Q: What surface of the target does this minibinder cover? The target is a CPCC family cysteine-rich protein from an unclassified Phenylobacterium.

Target sequence: MTAETERTPSWPCACCGCATLKFSPWEDGHEGCPVCCWTDDQVQSRDPNFPGGANDVSLSEARENYRKLGVSDPQWIAYARPPRPDETPV

Starting binder, 81 residues: MKNYNVEEAIEKLEKILQKFAGKSRLAPIFFKQFIKIVKSAKNKEELLELLVKSARRFAESQEDEDFSKEEFIDSIKKVLQ

Backbone model:
Amino acid sequence: MTAETERTPSWPCACCGCATLKFSPWEDGHEGCPVCCWTDDQVQSRDPNFPGGANDVSLSEARENYRKLGVSDPQWIAYARPPRPDETPV
Amino acid sequence: MKNYNVEEAIEKLEKILQKFAGKSRLAPIFFKQFIKIVKSAKNKEELLELLVKSARRFAESQEDEDFSKEEFIDSIKKVLQ
Repeated sequence: MTAETERTPSWPCACCGCATLKFSPWEDGHEGCPVCCWTDDQVQSRDPNFPGGANDVSLSEARENYRKLGVSDPQWIAYARPPRPDETPV
Repeated sequence: MKNYNVEEAIEKLEKILQKFAGKSRLAPIFFKQFIKIVKSAKNKEELLELLVKSARRFAESQEDEDFSKEEFIDSIKKVLQ
């Protein structure tokens, strides 16, 4: 185990549901998910249809994009990746 | 009403990210977050507070052992110099 892994991902991304977030979404947010590229945003999490904030698309739209394309927003398609086994939603 | 130059700050942030994290898959996404912070912050003090907070989250996400968290954060703190 390296010192770089002391803060284990433990919170699900609001968009894809994968356990990828290292910081609690209840405190500050703005963490980016390495699977779907969604940026955690408290306002968009509380109002899934809000199209602004940290992301250019609403959470509802991002969830649809993830289901169809594997990414929260098509502009990030080159940066998305599949979840690792320990990141998958249970 | 801003007491800093938005375009200058964005250009410096891009260079900092390329210098420290040009290989990071998340760098473009965090750059977009930095741009949003630069455009939305009310003043220099709020800008630096929000940038440093966001930069710390990016730094904790880096798996590259050669990435220096301290030097990166220091560079972000000096973005308006």

A: It covers strands and loops where the target's Phe23, Pro34, Cys37 and Trp76, with the helical Tyr79, offer nonpolar surface among charged residues such as Asp28, Glu31 and Asp56. All structures and binding changes here come from computation, not experiment.

Q: Will the binder replacement Lys32Glu let it engage the target more strongly?

A: No, less strongly, by prediction. Lys32, on helix 2, forms a salt bridge with target Asp56 and rests against Trp76. The variant cannot be placed reliably, but glutamate would plausibly repel that aspartate.

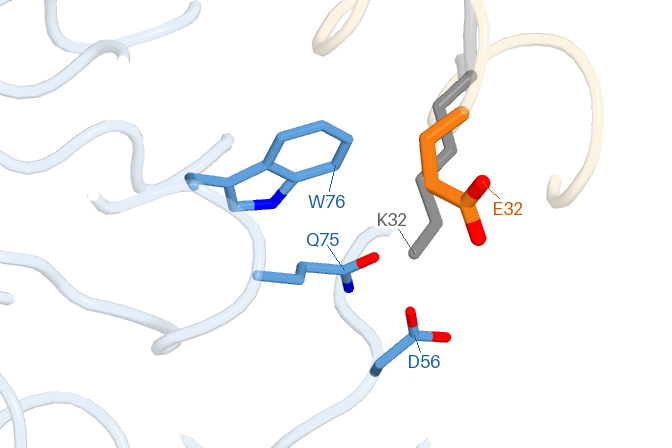
Lys32Glu, with the old side chain gray, the new one orange, and target Asp56, Gln75 and Trp76 blue. Here and below, any dashes link polar atoms that lie close in one sampled model; the discussion ignores those that don't recur across predictions.

Q: What affinity change is expected for Leu26Ser?

A: A decrease. Leu26, also on helix 2, lies against target Pro34. Small, polar serine probably covers that ring poorly, though its position is uncertain.

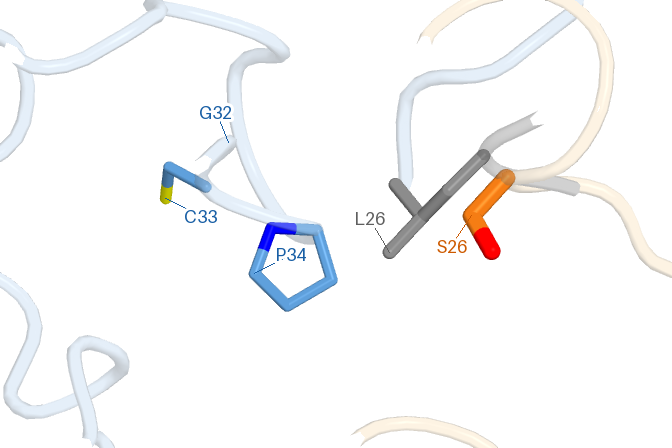
Leu26Ser beside target Gly32, Cys33 and Pro34.

Q: Is Arg57Gln a stronger binder than the current lead?

A: No, it is predicted to be weaker. From helix 3, Arg57 meets the target's Phe23, pairs with Asp28 and hydrogen-bonds to the Gly29 backbone. No dependable structure emerges, but shorter, neutral glutamine seems unlikely to do all that.

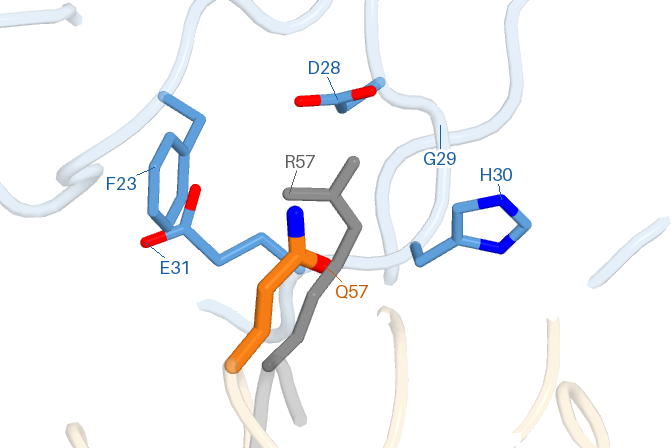
Arg57Gln with target Phe23, Asp28 and Gly29.

Q: What does Arg57Leu do to predicted binding?

A: Decline. Leucine could suit target Phe23, but its side chain makes neither salt bridges nor hydrogen bonds. That is an inference, since the pose is unresolved.

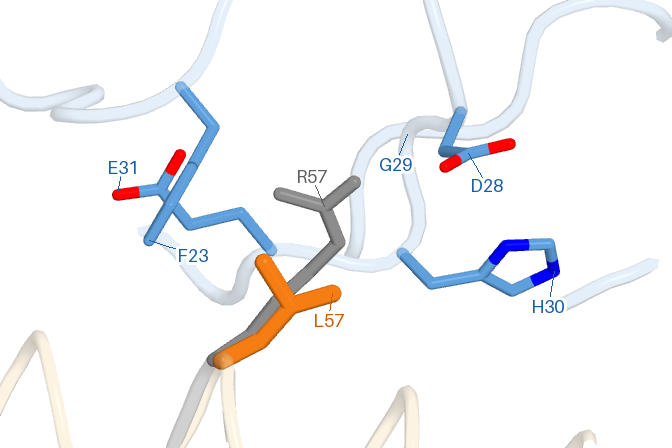
Arg57Leu, overlaid on the earlier pose, near target Phe23, Asp28 and Gly29.

Q: Do Pro28Ile, Ile29Trp and Lys36Arg together favour binding or disfavour it?

A: The prediction disfavours it. On helix 2, Pro28 touches target Tyr79, Ile29 touches target Cys37 and Trp76, and Lys36 bonds to target Asp56 and the Gly53 and Ala54 backbone. Tryptophan may crowd its site, but with an uncertain structure and simultaneous replacements, none can be singled out.

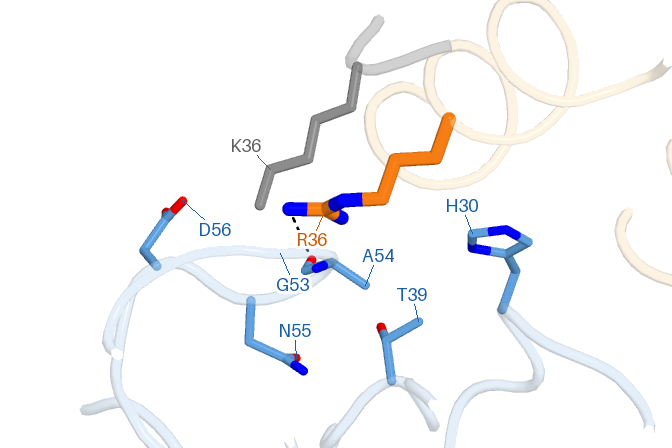
Lys36Arg with target Gly53, Ala54, Asn55 and Asp56.

Q: Will Pro28Asn make the binder hold on more strongly?

A: No, less strongly in the model. Its placement is unclear, but polar asparagine presumably matches target Tyr79 less well than proline's ring does.

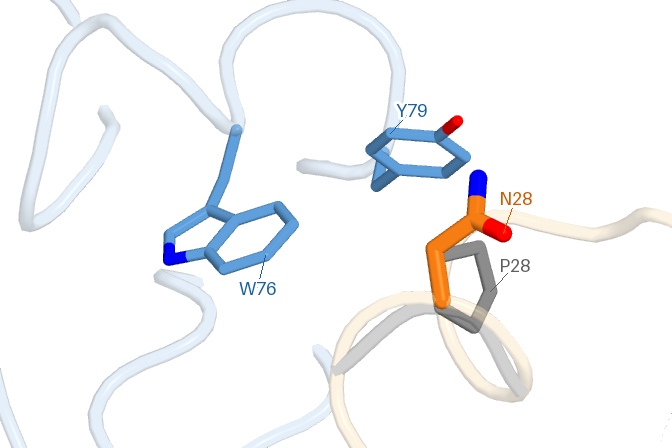
Pro28Asn, superimposed on the earlier pose, with target Trp76 and Tyr79.

Q: How is affinity expected to change with Leu26Ala, Lys36Gln and Glu63Phe?

A: It decreases. This design shrinks the side chain at target Pro34 and removes the charges that pair Lys36 with target Asp56 and the binder's loop residue Glu63 with target Arg84. Any of these could matter, and no trustworthy pose separates them.

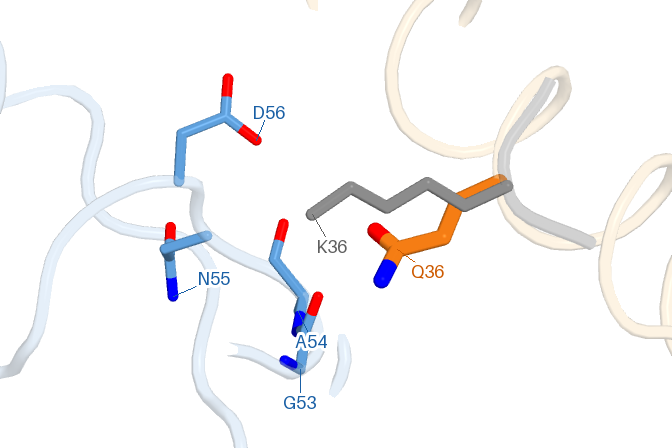
Lys36Gln, laid onto the earlier pose, near target Gly53, Ala54 and Asp56.

Q: Does Arg57Glu bind more strongly than the current lead?

A: No, its computed binding is weaker. The geometry is uncertain, though glutamate could repel target Asp28. Since glutamine and leucine also lose, arginine's reach and bonding may be what all of them lack.

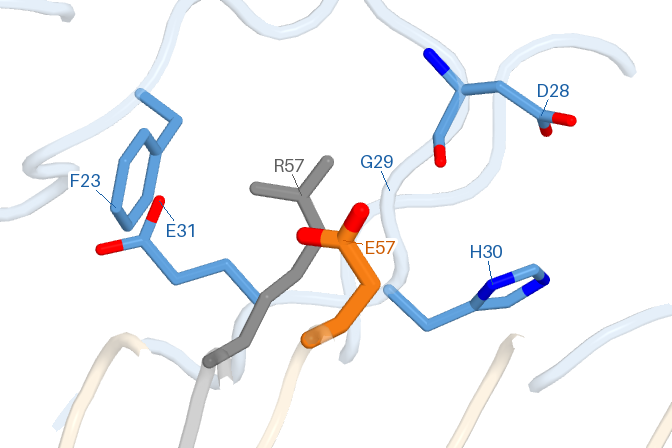
Arg57Glu with target Phe23, Asp28 and Glu31.

Q: What verdict describes the predicted effect of Phe30Ile?

A: None. Phe30, on helix 2, only grazes target His30 and Gly32, so there may be little to lose, although the variant's pose is unsettled. The starting design remains the current lead.

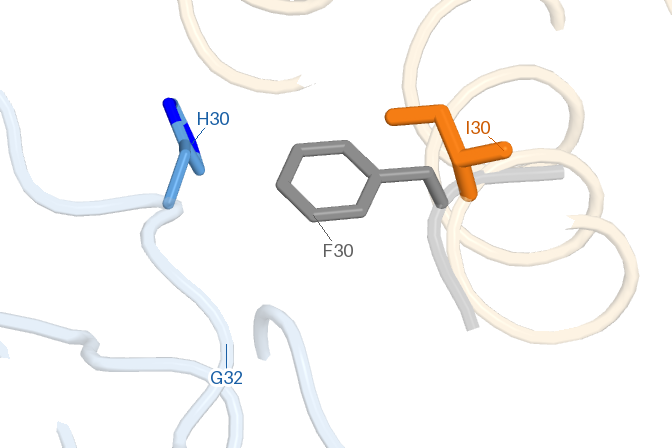
Phe30Ile near target His30 and Gly32.

Q: Does Ile29Val favour binding or disfavour it?

A: It favours predicted binding and becomes the current lead. Valine, one carbon smaller, keeps the contacts with target Cys37 and Trp76, while binder Arg57 gains one with target His30. Perhaps the smaller side chain lets the helices settle better.

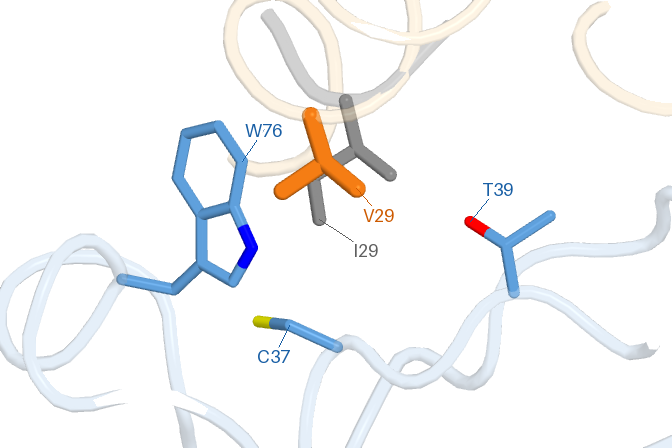
Ile29Val with target Cys37, Thr39 and Trp76.

Q: Will Leu26Met let the binder engage more strongly?

A: Yes, more strongly by prediction, and it is carried forward. Leucine touches target Pro34, whereas methionine also reaches Gly32 and Cys37. Its longer, flexible, nonpolar chain seems to follow this surface better.

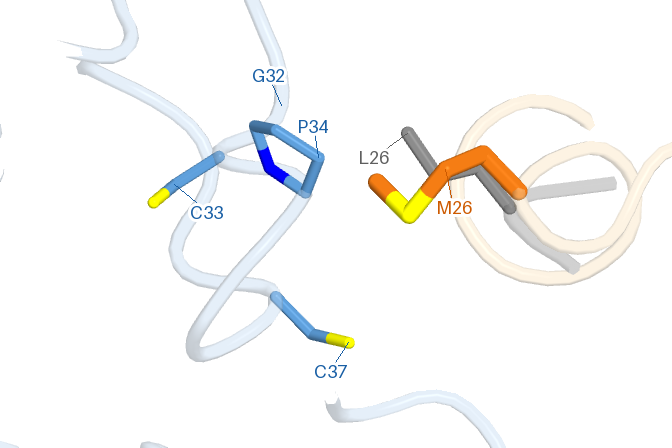
Leu26Met with target Gly32, Pro34 and Cys37.

Q: What is the expected affinity change for Pro28Asn, Lys36Met and Arg57Tyr together?

A: A large decrease. Gone are the proline against target Tyr79, the charge facing target Asp56, and the arginine now lying along target Phe23, His30 and Glu31. Pro28Asn is already unfavourable alone, but the loss cannot be apportioned, and the complex is not reliably modelled.

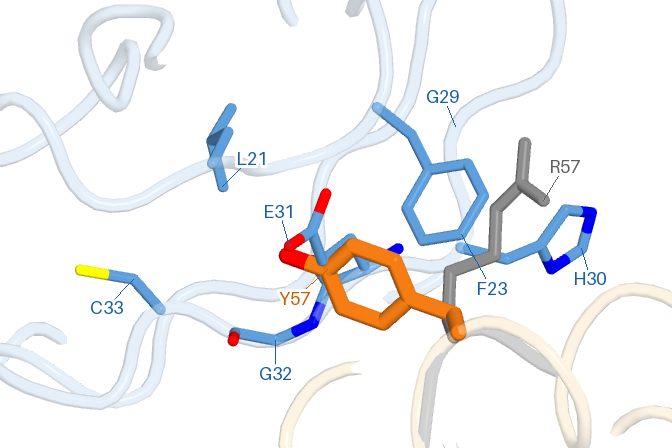
Arg57Tyr, overlaid on the earlier pose, with target Phe23, Gly29, His30 and Glu31.

Q: Is Leu50His a stronger binder than the current lead?

A: No, it is modelled as equivalent and is not kept. Either side chain at this helix 3 position merely brushes target His30.

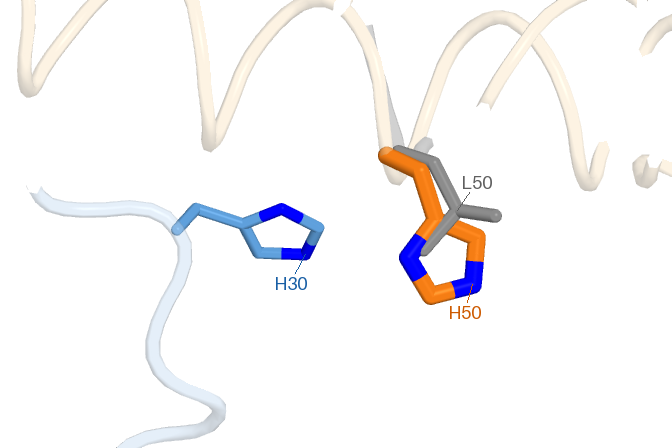
Leu50His near target His30.

Q: What is the computed consequence of Ser61His?

A: Improvement, and a large one, making this the current lead. Ser61, on helix 3, has no consistent contact. Histidine nestles against target Lys22, Glu31 and Pro34 and hydrogen-bonds to that glutamate, so its polar ring probably fills unused space. Binder Val29 also gains target Tyr79. These gains apparently outweigh binder Phe30 losing its contact with target Gly32 and binder Gln33 its hydrogen bond to target His30.

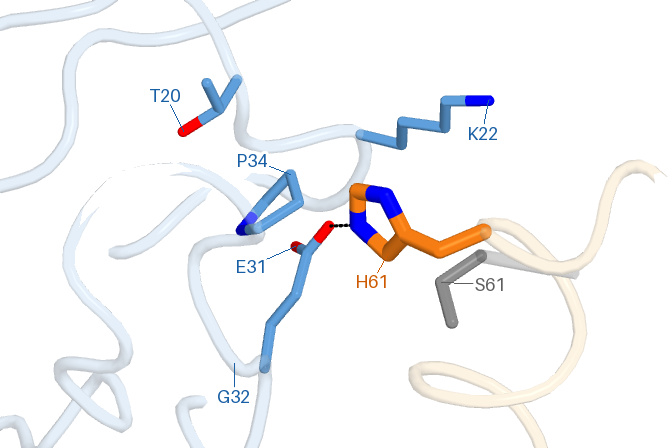
Ser61His with target Lys22, Glu31 and Pro34.

Q: Is Val29Met favourable or unfavourable for binding?

A: Unfavourable, the prediction says. Methionine retains target Cys37 and Trp76 but loses Tyr79, and binder Met26 slips off target Cys37. With valine also beating isoleucine, this site appears to prefer a compact side chain.

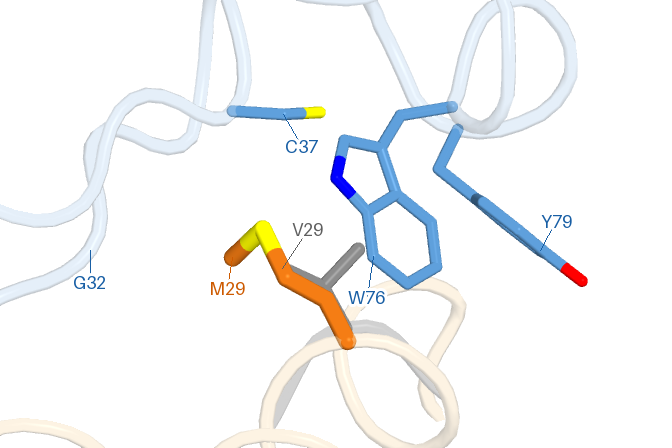
Val29Met with target Cys37, Trp76 and Tyr79.

Q: Will Gln33Asn make the binder engage more strongly?

A: No, about as strongly in the model, so it is set aside. Gln33, on helix 2, leans on target Thr39, which the shorter asparagine only skims. A new contact between binder Ile37 and target His30 may compensate.

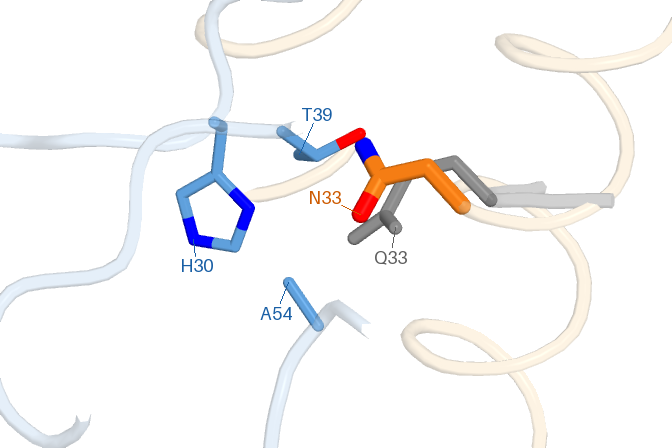
Gln33Asn with target His30, Thr39 and Ala54.

Q: What affinity change is expected from Glu14Arg, Lys32His and Gln33His?

A: An increase, and all three join the current lead. His32 swaps the salt bridge to target Asp56 for a hydrogen bond and stays against Trp76. His33 keeps target Thr39, adds Ala54 and hydrogen-bonds to His30. Binder Lys36 gains a bond to the target's Asn55 backbone. Position 14, on helix 1, makes no lasting contact either way, which points toward the histidines, but no replacement is isolated.

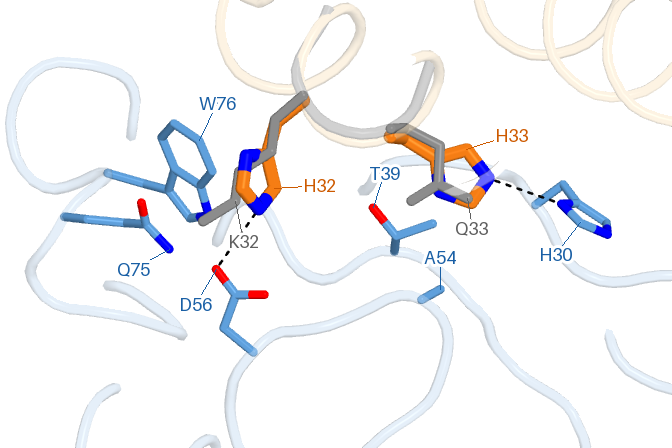
Lys32His and Gln33His with target His30, Thr39, Ala54, Asp56 and Trp76.

Q: Is Lys78Asn stronger than the current lead?

A: No, predicted binding is equivalent, and lysine stays. Neither residue at this helix 4 position holds a contact with the target.

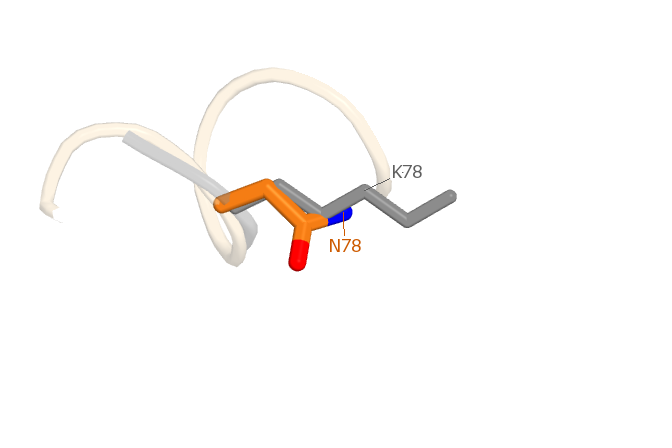
Lys78Asn, with no target residue near enough to draw.

Q: What verdict sums up modelled binding for Pro28Ala?

A: Decline. Alanine still touches target Tyr79. Binder Met26 trades target Cys37 for Gly32, and binder Arg25 gains a bond to the target's Ala80 backbone. These contacts do not clearly explain the loss.

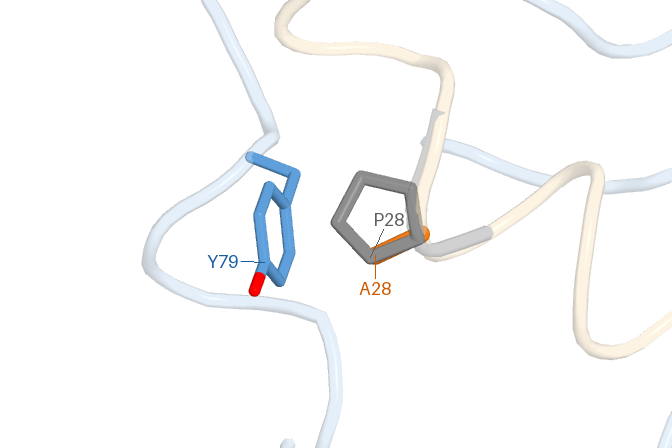
Pro28Ala beside target Tyr79.

Q: Which design is best overall?

A: The one carrying Glu14Arg, Leu26Met, Ile29Val, Lys32His, Gln33His and Ser61His. It is predicted to bind far better than the start, with a confidently modelled interface.

Final sequence: MKNYNVEEAIEKLRKILQKFAGKSRMAPVFFHHFIKIVKSAKNKEELLELLVKSARRFAEHQEDEDFSKEEFIDSIKKVLQ

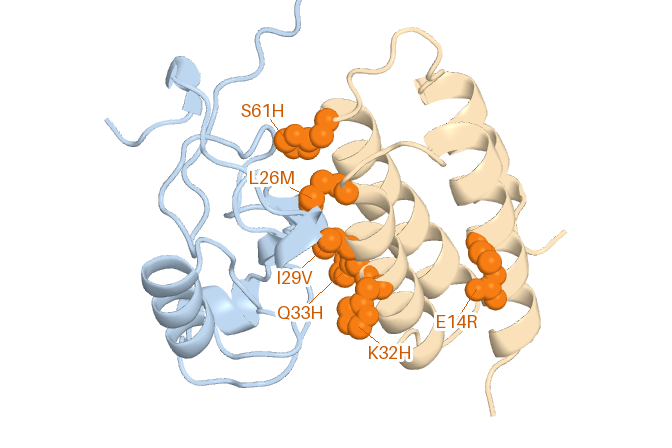
The final complex, with the target pale blue, the binder pale orange and the changed side chains as orange spheres.

Q: What does this target want from a binder?

A: The predictions favour a closely fitted nonpolar patch on helix 2: flexible Met26, ring-shaped Pro28 and compact Val29 over target Pro34, Cys37, Trp76 and Tyr79. Further along, they favour hydrogen-bonding side chains, with His32 and positively charged Lys36 at target Asp56, and His33 at target His30, though the support for these comes largely from combined replacements.

On helix 3, they favour the long Arg57 across target Phe23 and Gly29, and a polar ring, His61, at target Glu31. Binder Lys53 and Glu63 add salt bridges to target Asp28 and Arg84, while binder Arg25 and Glu60 make contacts that no replacement tests.

They argue against an acid at binder position 32, serine at 26, extra bulk at 29, and giving up Pro28 or Arg57. The replacements at binder positions 30, 50 and 78, which have little or no contact with the target, leave predicted binding about the same.